The binder, a nanobody, covered a patch of strands and loops on the bacterial toluene-4-monooxygenase system protein C, where leucines and isoleucines lay among acidic side chains. None of the designs was made or assayed, so all structures and binding outcomes are predictions.

Target sequence: MSAQLIKVCSTSDIPDGEMVEMPLLGAETTILLVRVHGVIRAFQSKCPHMDIPLCHGAFDGEIITCLEHLWQFDATSGAGIDPEDTRLQQHNVSVINSEVFVEFANIPLQRSACLKKDET

Starting nanobody: EVQLVESGGGLVQAGGSLRLSCAASGFISSDSKTTWYRQAPGKEREWVAAISSDGSSGYADSVKGRFTISRDNSKNTVYLQMNSLKPEDTAVYYCNVVEKESDGSLRFYWGQGTQVTVSS

Predicted complex (target, then binder):
Amino acid sequence: MSAQLIKVCSTSDIPDGEMVEMPLLGAETTILLVRVHGVIRAFQSKCPHMDIPLCHGAFDGEIITCLEHLWQFDATSGAGIDPEDTRLQQHNVSVINSEVFVEFANIPLQRSACLKKDET
Amino acid sequence: EVQLVESGGGLVQAGGSLRLSCAASGFISSDSKTTWYRQAPGKEREWVAAISSDGSSGYADSVKGRFTISRDNSKNTVYLQMNSLKPEDTAVYYCNVVEKESDGSLRFYWGQGTQVTVSS
Repeated sequence: MSAQLIKVCSTSDIPDGEMVEMPLLGAETTILLVRVHGVIRAFQSKCPHMDIPLCHGAFDGEIITCLEHLWQFDATSGAGIDPEDTRLQQHNVSVINSEVFVEFANIPLQRSACLKKDET
Repeated sequence: EVQLVESGGGLVQAGGSLRLSCAASGFISSDSKTTWYRQAPGKEREWVAAISSDGSSGYADSVKGRFTISRDNSKNTVYLQMNSLKPEDTAVYYCNVVEKESDGSLRFYWGQGTQVTVSS
């Protein structure tokens, strides 16, 4: 499975100890960026239990807490803390010249989407 | 308003044990999680152990097998039993509660912390 590096943002767009949902340009999906102790990591944007954005929950600088059922994930590894048997899909991050790139496999087929408007 | 009070810290020799308590002074909903964090001088804050209202729990790798988190719902208190203590466990230990409010939002409560010092 080939992977593509997709530019997402500048490092200044994600403060340490925060999480931000970002669109993947060229795809009809989003990702979650977190910054943990200065290191930027990328995860799936939705809670694995329910289709609810993780960014609507809480992040305390260490632990991501999903809003719906308070599922918790270690922001460093993506591993489930409670419940322990779950995990966030993680994407590799590269920082080049203060630009944040995310490695994403299998770019979805682009459709003639209404999302091609100047506002989404 | 809910307040969290940590207690049970102190000075102990390496290999010893302490039990920390996190007592809540008000109502905390059944949709809540309690997490113990620690912060040593000059180091980043790190999570240690977490427990849900139903008793399921998770641990950081550095404390697995040595620390046990538990709760007593009748006393509105969460405990951290710390065994086989090492000098590197020296830190201020904080408890944190995240709960889901009736309006669907998440609220955090933090304690003031309790000092644990492990002498060699």

Residues were numbered sequentially along each chain, without an antibody scheme. At the start, binder K33 in CDR1 formed a salt bridge with target D82, which also hydrogen-bonded to binder S56 in CDR2. The binder's framework met target H37, D60 and I81, among others, while its CDR3 lay across target A58, T65, L67 and L70. Each candidate was built on the best design so far, the incumbent, and compared with it.

The first candidate combined E99->T and S105->T in CDR3 and was expected to be a stronger binder. Position 99 had no lasting target contact either way, and position 105 still only grazed target L67. Binder K100, however, gained a hydrogen bond to the backbone of L67, suggesting an indirect effect on the loop. Both mutations were carried forward.

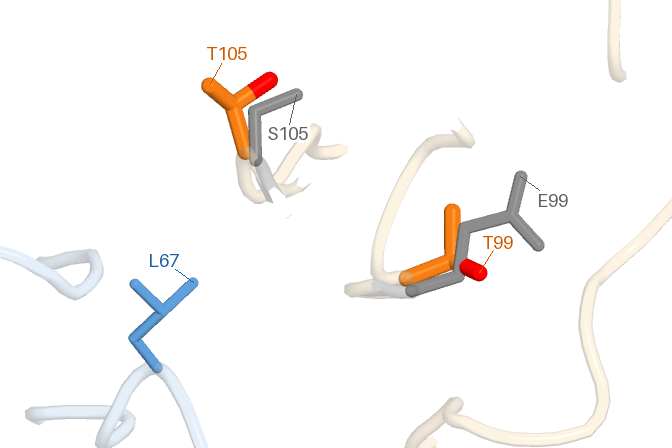
S105->T and E99->T near target L67, with old side chains gray, new ones orange and target residues blue. The close-ups each come from a single predicted structure, whose polar contacts are dashed; the text counts only contacts that most of the models share.

With S57->R and G58->S in CDR2 and V98->I and L106->T in CDR3, a far weaker binder was expected. No reliable complex could be modelled. Binder L106 had rested against target G57, A58, T65, L67 and L70, a largely nonpolar surface that a short, polar threonine might cover poorly, although the other mutations could also have contributed.

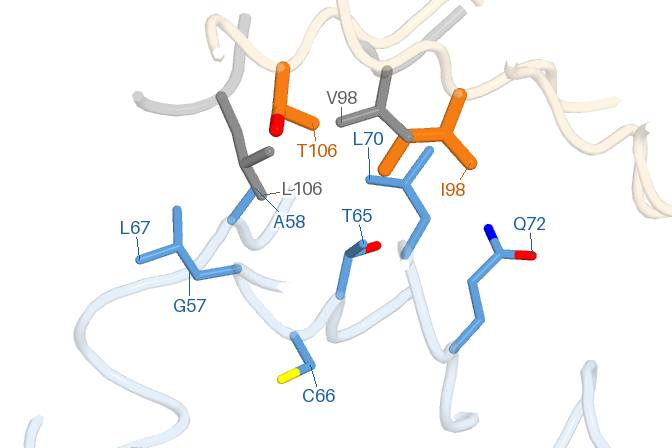
L106->T and V98->I with target G57, A58, T65, L67 and L70.

G58->N alone gave a candidate expected to bind more weakly. Where glycine had made little contact, asparagine lay against target I81 and E84 and hydrogen-bonded to the I81 backbone. Yet three hydrogen bonds disappeared: binder K33 to the target D82 backbone, binder S56 to D82, and the binder Y59 backbone to target E84. Those losses probably outweighed the gain.

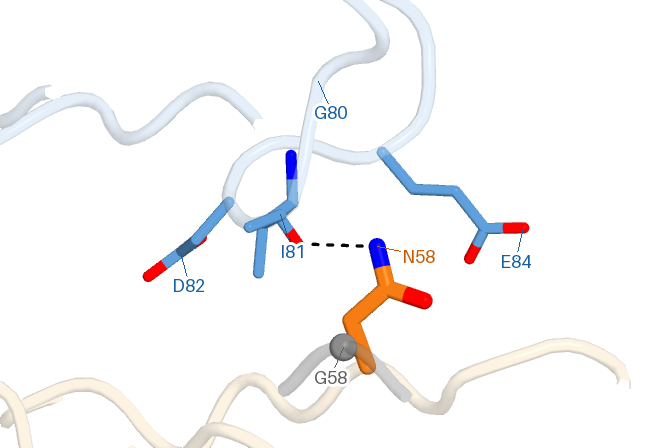
G58->N beside target I81, D82 and E84.

The S56->Y candidate was expected to be a much weaker binder. Serine's small hydroxyl group had bonded to target D82, whereas tyrosine left no dependable binding geometry. The ring may have been too bulky for this edge of the interface.

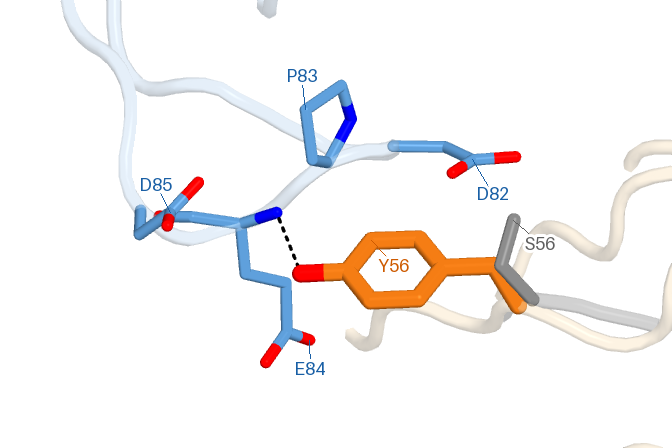
S56->Y beside target D82, P83, E84 and D85.

S57->A left the expected binding about the same. Serine had only brushed target I81, D82 and E84, and alanine still brushed I81 and E84, so the hydroxyl appeared dispensable. The incumbent stayed.

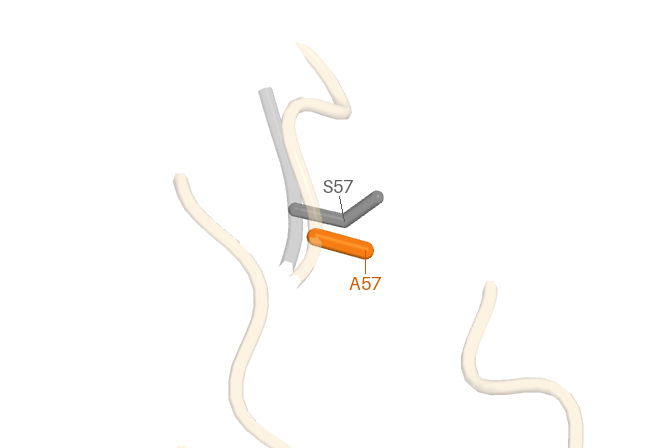
S57->A, with no target residue close enough to be drawn.

A50->V in CDR2 produced what was expected to be a stronger binder. Alanine had scarcely reached target Q72 and I81, but valine packed against I81. Its two extra methyl groups plausibly filled space beside that hydrophobic side chain, and this candidate became the incumbent.

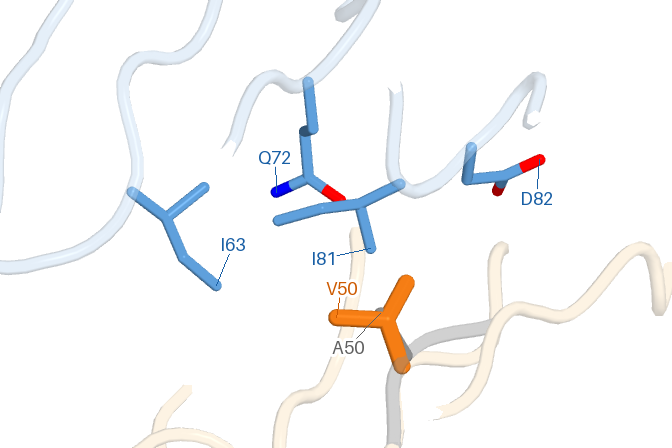
A50->V among target I63, Q72, I81 and D82.

The next candidate carried V50->Y, S52->F, G58->R and L106->V and was expected to be far weaker. Its placement on the target was uncertain. Three large side chains had entered CDR2 near target I81, D82 and E84, while the leucine spanning target A58, L67 and L70 had been shortened. Crowding, lost packing or both could have been responsible.

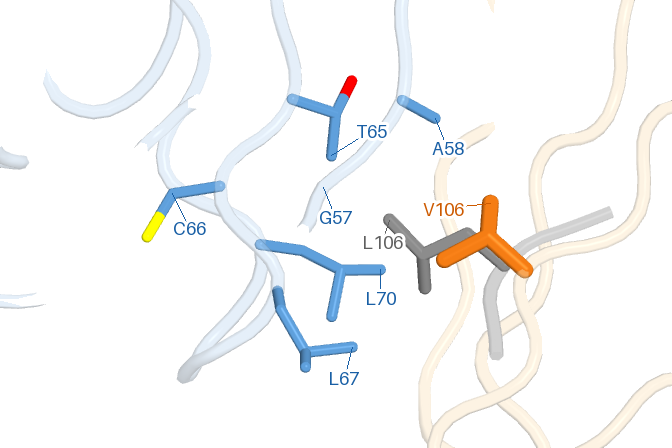
L106->V near target A58, T65, L67 and L70, with the variant laid onto the earlier design's pose.

A much weaker binder was also expected from K33->Y. Lysine had formed the salt bridge with target D82, hydrogen-bonded to the backbones of target L70 and D82, and lain against L70 and Q72. With tyrosine, no convincing complex emerged, probably because a rigid, neutral ring could not replace a flexible chain with a charged tip.

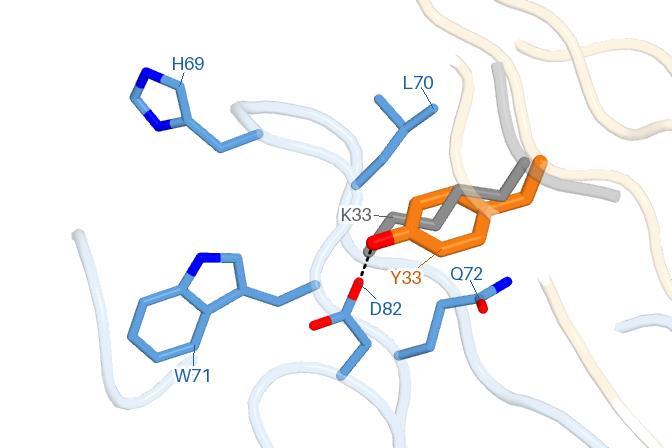
K33->Y among target L70, Q72 and D82.

After T35->I in CDR1, the candidate was expected to be neither stronger nor weaker. Threonine had lightly touched target I63 and Q72, and isoleucine packed against I63. The added hydrophobic contact brought no evident benefit, and the mutation was not kept.

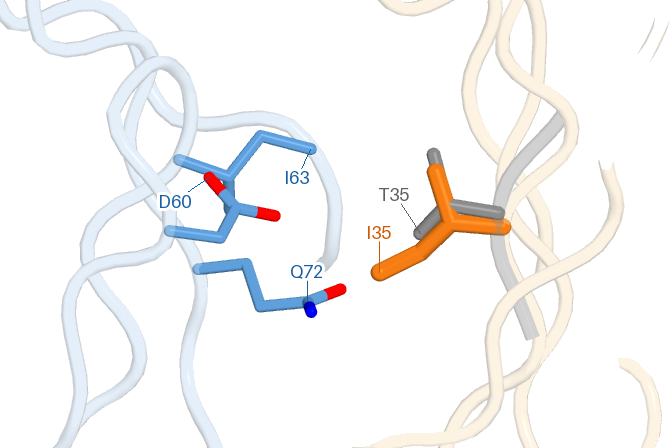
T35->I near target D60, I63 and Q72.

D31->N, also in CDR1, was expected to make little difference to binding. Both side chains just reached target L70, and the hydrogen bond from binder K100 to the target L67 backbone was lost without an apparent penalty. The charge at position 31 seemed unimportant, and the incumbent was retained.

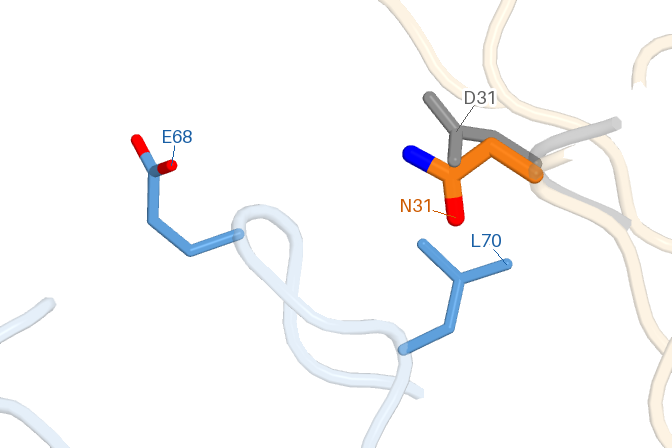
D31->N near target E68 and L70.

S52->H in CDR2 was expected to make a far weaker binder. Serine had only skimmed target D82, yet histidine prevented a trustworthy model of the complex. A light contact evidently did not guarantee spare room, and the ring may have crowded the bonds around D82.

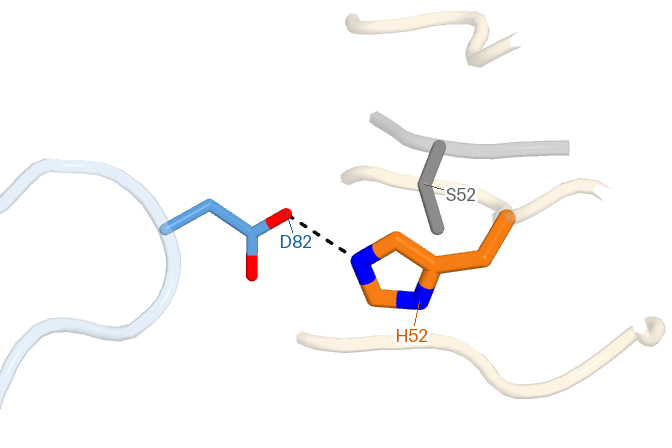
S52->H beside target D82.

Together, S56->G, S57->A, G58->Q and F108->Y gave an expected binder of roughly equal strength. Binder positions 56 and 57 lost their target contacts, including the S56 hydrogen bond to D82, while glutamine 58 settled against target D82 and E84. In CDR3, tyrosine kept phenylalanine's packing on target A58, F59 and D60 and added hydrogen bonds to target T65 and the I63 backbone.

Elsewhere, binder R45 gained a salt bridge with target E62 and binder W110 met target D60, but binder V50 left target I81 and binder K100 lost its bond to target L67. Gains and losses may have cancelled, and nothing was carried forward.

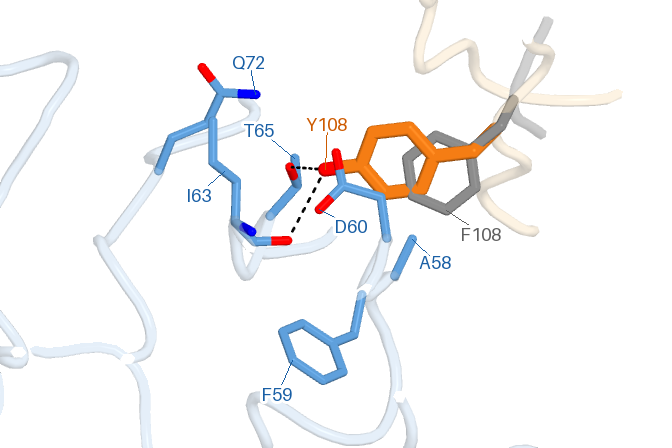
F108->Y with target A58, F59, D60, I63 and T65.

The F108->D candidate was expected to be a weaker binder. The ring's packing on target A58, F59 and D60 shrank to a glancing contact with D60. Aspartate probably both uncovered this surface and brought a negative charge close to another.

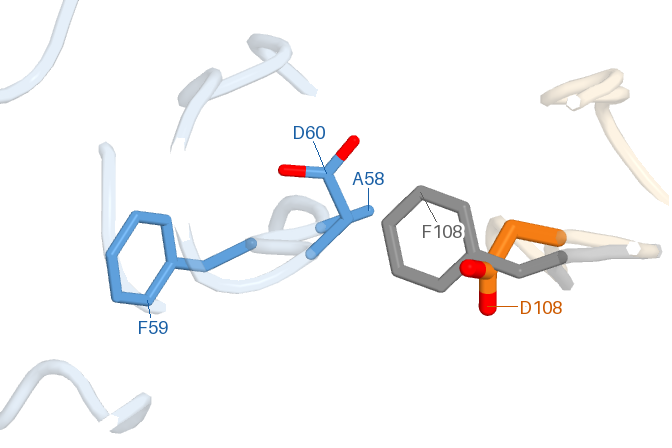
F108->D beside target A58, F59 and D60.

Weaker binding was likewise expected for T35->M. Methionine, like threonine, made only marginal contact with target I63 and Q72, so the contacts did not explain the decline.

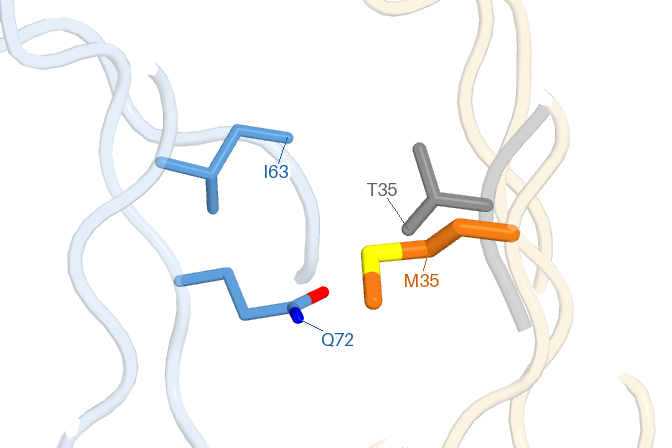
T35->M near target I63 and Q72.

K100->Y in CDR3 yielded a candidate expected to be a stronger binder. Tyrosine preserved lysine's packing on target L67 and the hydrogen bond to its backbone, and extended the packing to target L70. Binder W110 also met target D60, while binder F108 left target A58. An aromatic ring plausibly suited the two leucines better than a charged chain, and the mutation was kept.

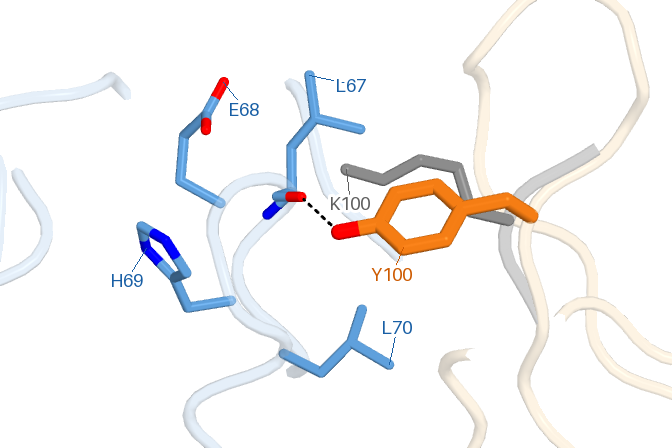
K100->Y with target L67, E68, H69 and L70.

The CDR2 combination of D54->E, S57->T, G58->N and Y59->D was expected to be a stronger binder. Position 54 remained away from the target, threonine 57 grazed target E84, and position 59 gave up its faint contact with E84. Asparagine 58 again bonded to the target I81 backbone and packed on I81 and E84, but this time binder K33 and S56 kept their bonds to target D82. The changed surroundings may have accommodated it better, although no single mutation could be credited. All four were retained.

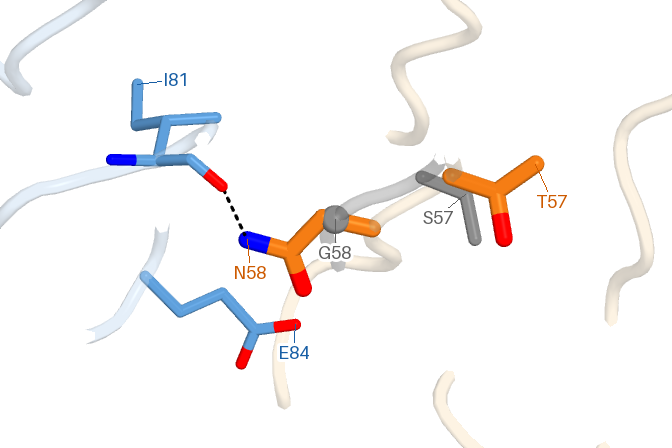
G58->N and S57->T beside target I81 and E84.

That candidate was the best overall. It carried A50->V, D54->E, S57->T, G58->N, Y59->D, E99->T, K100->Y and S105->T, had a confidently modelled interface, and was expected to be a far stronger binder than the starting nanobody.

Final sequence: EVQLVESGGGLVQAGGSLRLSCAASGFISSDSKTTWYRQAPGKEREWVAVISSEGSTNDADSVKGRFTISRDNSKNTVYLQMNSLKPEDTAVYYCNVVTYESDGTLRFYWGQGTQVTVSS

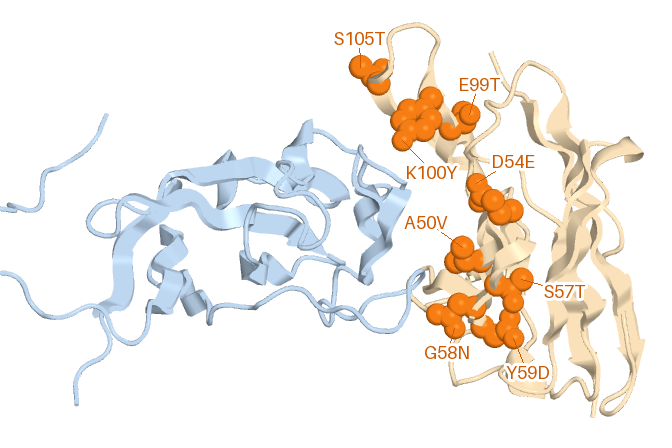
The final complex, with the target pale blue, the binder pale orange and side chains that differ from the start as orange spheres.

The predictions favored a lysine at binder position 33 to pair with target D82, with small residues nearby at binder positions 52 and 56. They favored valine at binder 50 against target I81, tyrosine at binder 100 over target L67 and L70, and an aromatic ring at binder 108 against target F59 and D60. Binder L106 was kept in every improved design, though never changed alone, and framework Y37, E44, R45 and W47 held contacts that went untested. Asparagine at binder 58 was favored only in a background that preserved the bonds to D82. The substitutions to avoid, on these predictions, were rings at binder positions 33, 52 and 56, aspartate at 108 and methionine at 35.